Designing a minibinder for stage V sporulation protein S

The chemical problem on stage V sporulation protein S, from Bacillota, is a mixed surface. Aliphatic and aromatic side chains from helices and strands lie beside amides and long, positively charged groups. A binder has to cover the nonpolar parts without leaving polar groups buried and unpaired. All structures and outcomes described here come from computation, and none has been measured in an experiment.

Target sequence, possibly a single domain of the protein: MEVLKVSAKSTPNSVAGALAGVIRERGAAEIQAIGAGALNQSIKAIAIARGLSPQVELTSFVSQPLQIFKLRVKNEQR

Starting binder, a helical miniprotein of 86 residues: PSPEIYEEVFDVLDEIADAREDPERARELKRRLRALLSRLSDEQLEAELDFGRALLRLLGSPPEAAIQASTLIEAVQAVRRARRGQ

The two are predicted to dock like this:
Amino acid sequence: MEVLKVSAKSTPNSVAGALAGVIRERGAAEIQAIGAGALNQSIKAIAIARGLSPQVELTSFVSQPLQIFKLRVKNEQR
Amino acid sequence: PSPEIYEEVFDVLDEIADAREDPERARELKRRLRALLSRLSDEQLEAELDFGRALLRLLGSPPEAAIQASTLIEAVQAVRRARRGQ
């Protein structure tokens, strides 16, 4: 699974482009974020990616200690 | 619609979360949220509703994300009701 690391300073548009590219090539991606700010940028990036490719779907969320968040996103075929 | 609308929707959701101690600003921001969502098609609104429900189901423990998801869901449903019940 390809992993994208997101920070509070990440640009949601850039992350969304990278996310869409990974999903196109691999079918799925995992976002790792540390802290609430990074989590927020990750949610924005997923929303933008869904606007670009409506088949993109958030499929799982794992909250770990030390505010570590893992979000899995995949291309959902209908 | 262009990807910029979706980024702006979530920027407004952030501002609503930041305005939790300012109810008058929160109301203004919620009006803006509905105005942005009113520019989406019915299909796009359904997709936003699905995304908000996924956020709430998956992210319900972090309180900030749950509030944003509930606010998004409420706003989408308000726009859909206005379109059906004009």
């Amino acid at each position: 699974m390809e992993v994208l690391k997101v920070s509070a300073k990440s640009t949601p548009n850039s992350v969304a482009g990278a996310l869409a590219g990974v999903i196109r090539e691999r079918g799925a991606a995992e976002i790792q974020a540390i802290g609430a700010g990074a989590l927020n940028q990750s949610i924005k990036a997923i929303a933008i990616a869904r606007g670009l490719s409506p088949q993109v779907e958030l499929t799982s969320f794992v909250s770990q200690p030390l505010q570590i968040f893992k979000l899995r996103v995949k291309n959902e075929q209908r | 619609p262009s990807p910029e609308i979706y980024e702006e929707v979530f920027d407004v959701l952030d501002e609503i979360a930041d305005a939790r101690e300012d109810p008058e600003r929160a109301r203004e921001l919620k009006r803006r949220l509905r105005a942005l969502l009113s520019r989406l098609s019915d299909e796009q609104l359904e997709a936003e509703l699905d995304f908000g429900r996924a956020l709430l189901r998956l992210l319900g423990s972090p309180p900030e994300a749950a509030i944003q998801a509930s606010t998004l869901i409420e706003a989408v449903q308000a726009v859909r009701r206005a379109r059906r019940g004009q």

The helical part of the target site comprises P12, N13, L39, N40, I43, K44, I46, A47, I48, R50, G51 and L52. The strands supply L58, T59, S60, F61, F69 and L71. The starting binder has no reliably predicted position on the target. Each round makes one mutation in the best design so far and is judged against that design. Mutations always refer to the binder.

Round 1. E7->D shortens an acidic side chain in helix 1 by one methylene. The original glutamate has no contacts that can be assigned, since the starting pose is uncertain. The variant ranks lower and is dropped. Its placement is uncertain too, so there is no interface from which to explain the difference.

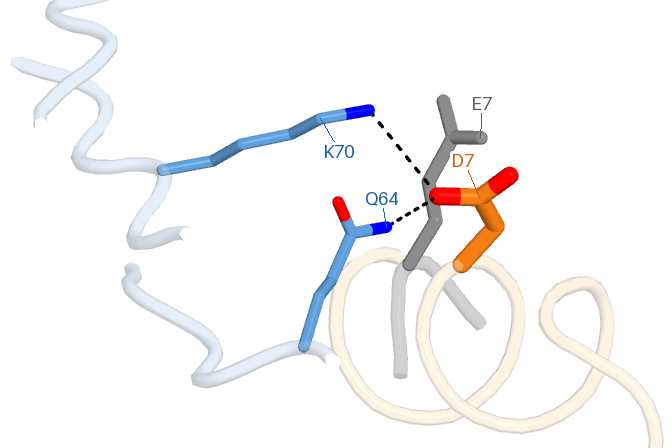
E7->D near target Q64 and K70, with the old binder laid onto the new pose; in the close-ups the old side chain is gray, the new one orange and target residues blue. Each close-up shows one of several predicted models, with close polar atoms joined by dashes; a bond that most other predictions lack is treated as absent in the text.

Round 2. P3->W replaces a compact proline near the start of helix 1, also without known partners, with the largest aromatic side chain. The mutation is expected to hurt, and proline stays. Tryptophan offers far more nonpolar surface, but the binder still finds no dependable position on the target.

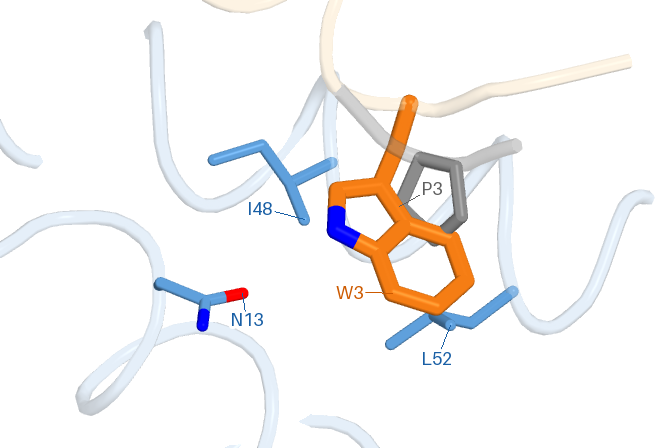
P3->W, shown with target N13, I48 and L52.

Round 3. L58->V puts a shorter, beta-branched residue in helix 3, where the leucine's contacts are likewise undefined. Predicted affinity decreases, so the mutation is discarded. The pose remains unresolved. Valine generally suits a helix less well than leucine does, which could contribute, but no contact supports a specific explanation.

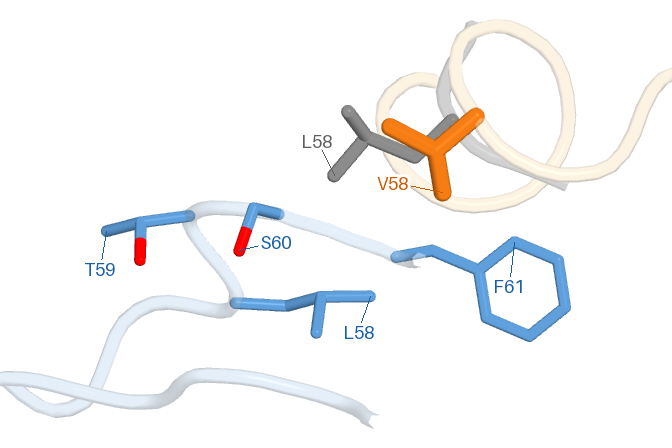
Binder L58->V beside target L58, T59, S60 and F61.

Round 4. F51->Q exchanges an aromatic ring in helix 3 for a flexible polar amide. What the ring touches cannot be read from the starting model. This design ranks below the start and is set aside. It also lacks a trustworthy pose, leaving open whether the cost lies at the interface or within the binder.

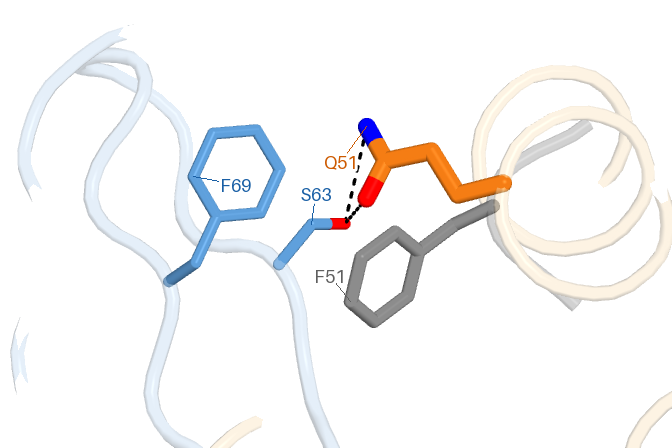
F51->Q with target S63 and F69, the old binder laid onto the new pose.

Round 5. A65->V adds two methyl groups to a small residue in helix 4 that has no established partner. The variant ranks higher and becomes the best design so far. The binder now has a defined pose, in which V65 rests against target I43. The larger side chain probably fills space that alanine cannot reach, and this nonpolar fit may help one arrangement prevail over its alternatives. With a pose in hand, the contacts of other binder residues can be read as well.

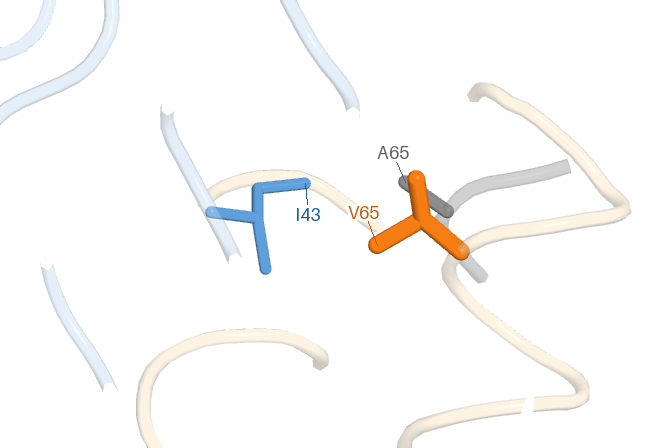
A65->V next to target I43.

Round 6. D14->E lengthens an acidic residue in helix 1. The aspartate forms a hydrogen bond with target N40 and a salt bridge with target K44. The mutation is expected to enhance affinity and is carried forward alongside V65. Glutamate makes the same hydrogen bond and the same salt bridge, so a new partner does not account for the gain. Its extra methylene may let the carboxylate meet them with less strain, and glutamate is also generally more favorable than aspartate within a helix.

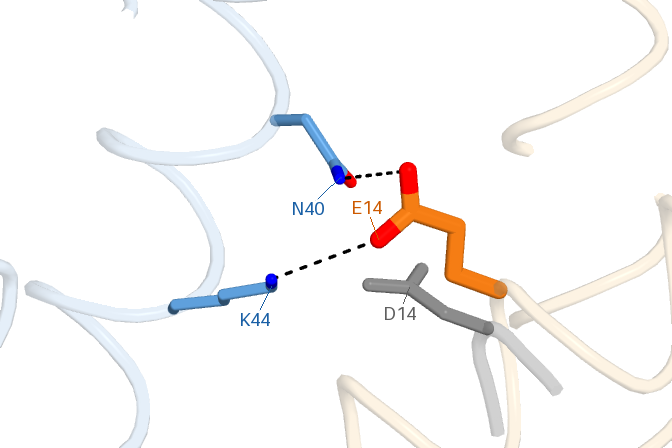
D14->E with target N40 and K44.

Round 7. E7->D is tried again, now in a design where the glutamate lies against target P12 and I48. The variant ranks far lower and is rejected. With aspartate here, the binder no longer has a well-defined pose. Both of the glutamate's partners are nonpolar, which suggests that its methylenes provide the useful contact. Shortening the chain would remove some of that surface and bring the charge closer to the backbone, where it has less freedom to reach water.

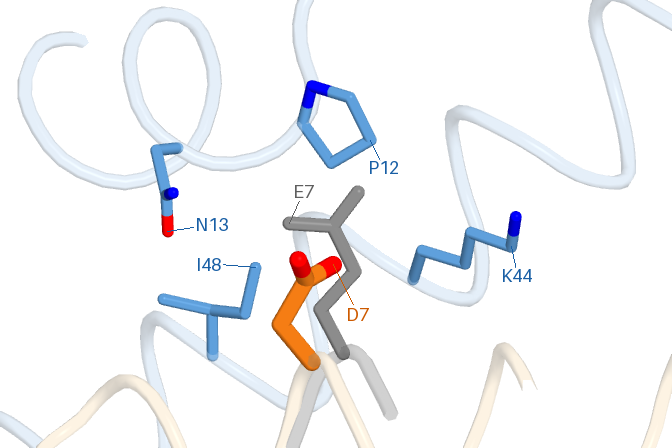
E7->D among target P12, N13, K44 and I48.

Round 8. D11->E lengthens another acid in helix 1, one whose aspartate forms a salt bridge with target K44. Predicted affinity decreases sharply, and D11 is retained. The glutamate only grazes K44, and the salt bridge is gone. The likely reason is that aspartate already has the right reach, so a longer chain carries the charge out of position. The same substitution is favorable one helical turn away at position 14, showing that two acids sharing a lysine can need different lengths.

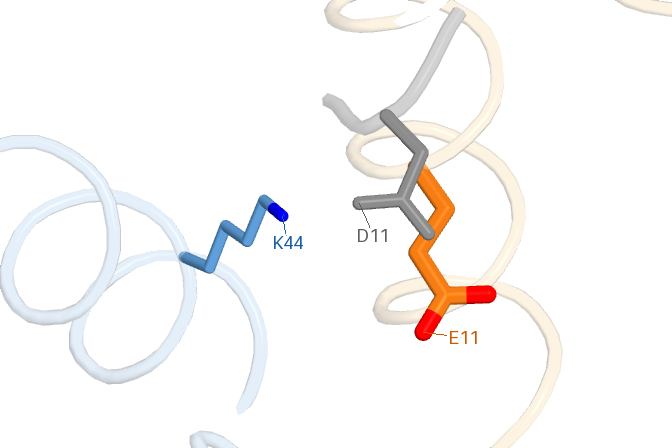
D11->E beside target K44.

Round 9. L59->F places an aromatic ring in helix 3, where the leucine contacts target I43 and F61. The ranking is essentially unchanged, and the best design so far keeps leucine. Phenylalanine preserves those contacts and also reaches target L39 and L71. This nonpolar patch appears to have room for either residue. The wider contact brings no evident benefit, perhaps because fitting the rigid ring costs about as much as it gains.

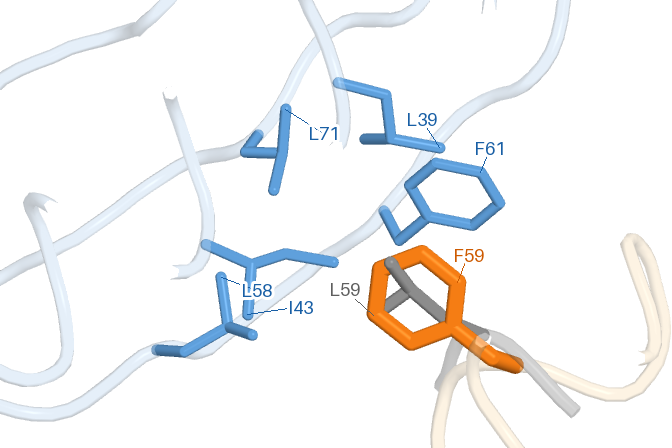
L59->F with target L39, I43, L58, F61 and L71.

Round 10. A54->N introduces an amide in helix 3, replacing an alanine that only brushes target L58. The design ranks lower, so alanine remains. N54 does form a hydrogen bond to the backbone of target L58, but elsewhere binder F51 loses its contact with target I43. A plausible reading is that making room for the amide disturbs nearby packing. Asparagine must also shed water to form that bond and is a poorer helix former than alanine, so the new interaction may not repay its costs.

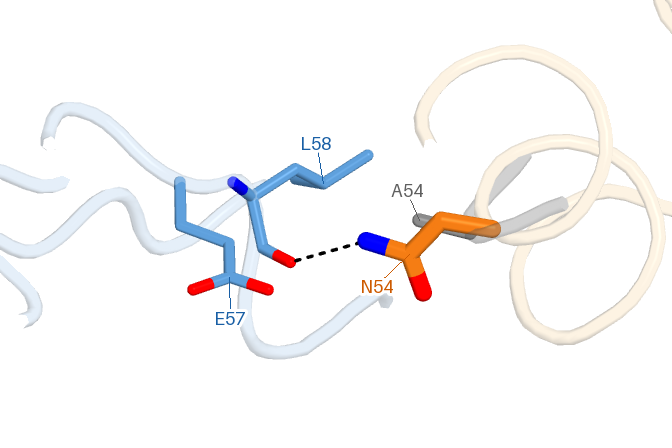
A54->N near target E57 and L58.

Round 11. F51->L trades the ring in helix 3 for a smaller aliphatic side chain. The phenylalanine sits among target I43, I46, A47, R50 and L58, spanning from helix to strand. This mutation is expected to reduce affinity greatly and is not kept. Leucine retains only target A47 and R50, and the interface shifts around it. Binder F10 picks up target K44, binder L58 picks up target F61, and binder P62 picks up target F69. Meanwhile, binder P3, E7 and L59 lose target L52, I48 and F61, respectively. The ring seems to fill a broad hollow and set the binder's position. Since glutamine also ranks lower here, size and shape probably matter in addition to nonpolar character.

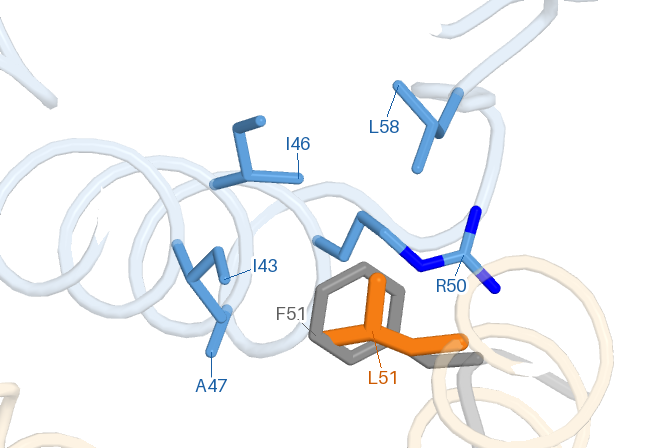
F51->L with target I43, I46, A47, R50 and L58.

Round 12. E7->Y substitutes a large aromatic residue for the helix 1 glutamate that contacts target P12 and I48. The result ranks well below the best design so far and is discarded. No reliable pose survives, so the tyrosine's contacts cannot be assigned. Its rigid ring may be too bulky for the available space. Together with the aspartate result, this suggests a position that is sensitive to size in both directions.

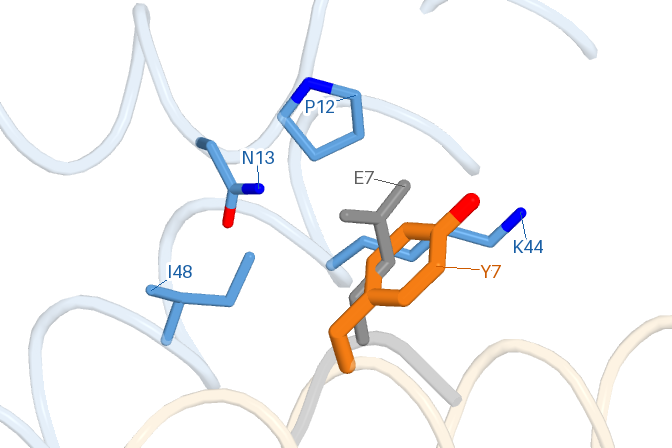
E7->Y, shown with target P12, N13, K44 and I48.

Round 13. P3->Q puts a flexible polar residue near the start of helix 1, in place of a proline that leans on target L52. There is a large decrease in predicted affinity, and P3 stays. Glutamine still touches L52 and adds target I48, so lost contact does not explain the result. Its amide may be poorly accommodated beside these nonpolar side chains. Proline also fits well in the first turn of a helix, and losing that backbone restraint could explain why both glutamine and tryptophan fare worse.

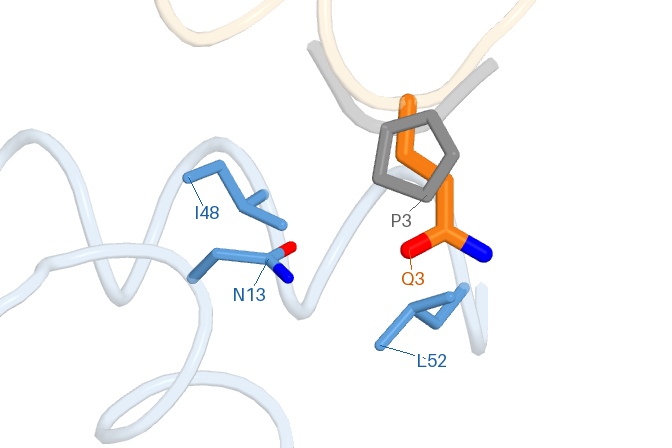
P3->Q with target N13, I48 and L52.

Round 14. A47->S adds a hydroxyl to a binder residue in helix 3 whose backbone already forms a hydrogen bond with target R50. The change is expected to help, and it joins V65 and E14 in the best design so far. Serine preserves the backbone interaction and adds a side-chain hydrogen bond to the same arginine. A guanidinium group can donate to several acceptors, and the small hydroxyl probably supplies one with little need for rearrangement. Unlike N54, it builds on an existing polar contact.

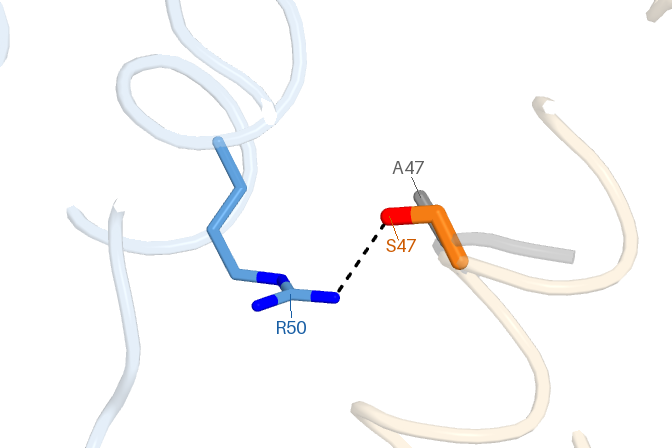
Binder A47->S next to target R50.

Round 15. E7->L removes the charge from the helix 1 position that lies against target P12 and I48, while keeping a side chain of similar size. Predicted affinity increases, and L7 is adopted. Leucine keeps both partners and also packs against target K44, presumably along the hydrocarbon part of the lysine. The variants at this position now suggest a common explanation: the space suits a medium-sized nonpolar group. Aspartate is too short and polar, tyrosine is probably too large, and glutamate offers a partial fit that leucine improves without bringing a charge.

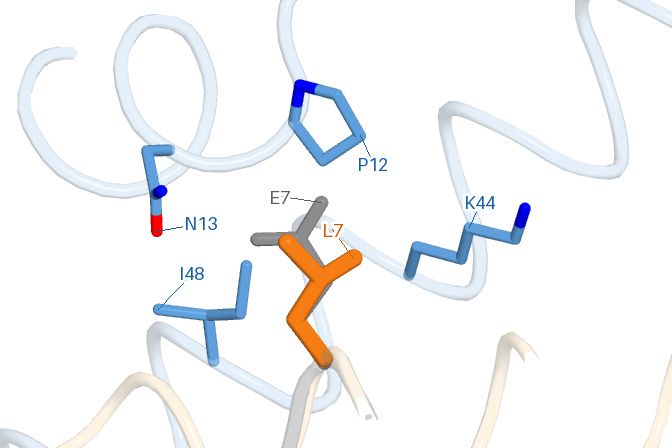
E7->L among target P12, N13, K44 and I48.

Round 16. L59->F is repeated in the design that now carries S47 and L7. In this model, the helix 3 leucine touches target F61 and L71. Again the two designs rank about level, and leucine is left in place. The ring holds those partners and extends to target L39. A neutral result in both backgrounds supports the view that this patch accepts either hydrophobic residue and does not reward the extra bulk.

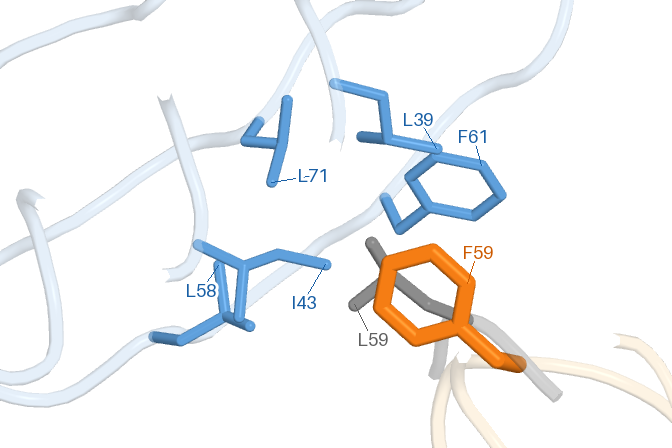
L59->F in the later design, with target L39, I43, L58, F61 and L71.

Round 17. L55->R replaces a helix 3 leucine that presses against target I43 with a long, positively charged residue. The mutation is expected to hurt badly and is rejected. The binder's placement becomes uncertain again. Target I43 lies in the nonpolar middle of the site, so arginine would probably have to bury its charge or force the surfaces apart. Repulsion from target K44 and R50 might add to the cost, although there is no dependable pose to show it.

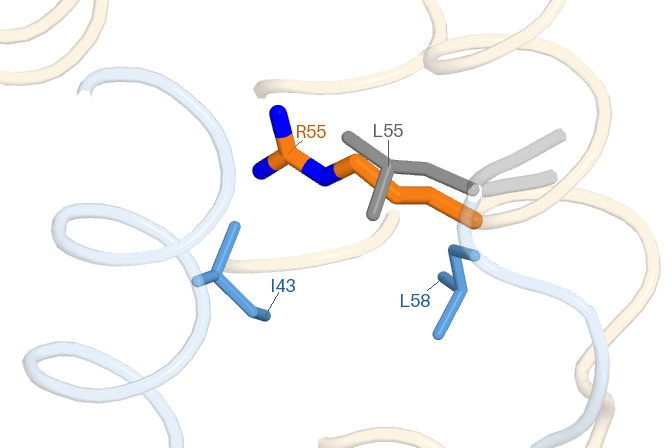
L55->R near target I43 and L58.

Round 18. P62->I changes the loop between helices 3 and 4, where the proline makes only glancing contact with target L39. The variant ranks higher and is kept. Isoleucine settles against target F61 and F69, covering aromatic surface on the strands. Contacts also appear elsewhere: binder Y6 meets target A47, and binder E64 forms a hydrogen bond with target N40. The benefit may therefore combine direct nonpolar packing with a small adjustment of the whole binder, made possible by releasing proline's constraint on the loop.

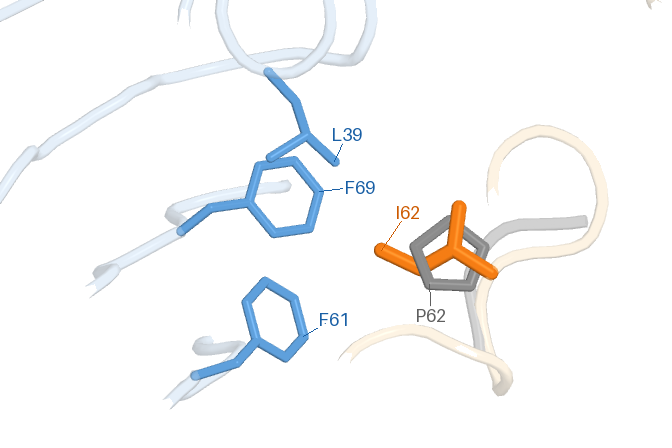
P62->I with target L39, F61 and F69.

The best design overall is the one from round 18, carrying E7->L/D14->E/A47->S/P62->I/A65->V. It ranks far higher than the start, and its interface is predicted with confidence.

Final sequence: PSPEIYLEVFDVLEEIADAREDPERARELKRRLRALLSRLSDEQLESELDFGRALLRLLGSIPEVAIQASTLIEAVQAVRRARRGQ

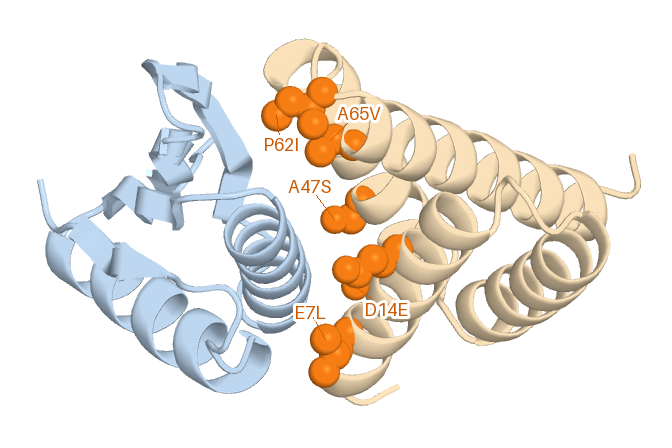
The whole final complex, with the target pale blue, the binder pale orange and the side chains that differ from the start as orange spheres.

For this target, the predictions favor a continuous nonpolar face with side chains matched to the available space. At its center, binder F51 spans target I46, A47, R50 and L58, and neither leucine nor glutamine replaces it well. Target I43 is covered by binder F10, L55 and V65. Along helix 1, the favored residues are a medium aliphatic at position 7, against target P12, K44 and I48, and proline at position 3, against target L52. Binder Y6 covers target A47 and G51, although neither it nor F10 is varied in these rounds. Over the strands, binder L58 lies along target L58, T59 and S60, position 59 accepts leucine or phenylalanine, and isoleucine at position 62 reaches target F61 and F69.

Around this face, the predictions favor polar groups with the right reach: aspartate at binder position 11 for target K44, glutamate at 14 for target N40 and K44, and serine at 47 for target R50. Binder E64 also pairs with target N40 in the final model. The changes to avoid, by the same predictions, are a charge at position 55, a smaller side chain at 51, a short acid or bulky ring at 7, a longer acid at 11, and loss of the proline at 3. An added contact is not sufficient in itself, as N54, Q3 and F59 each gain one without improving predicted affinity.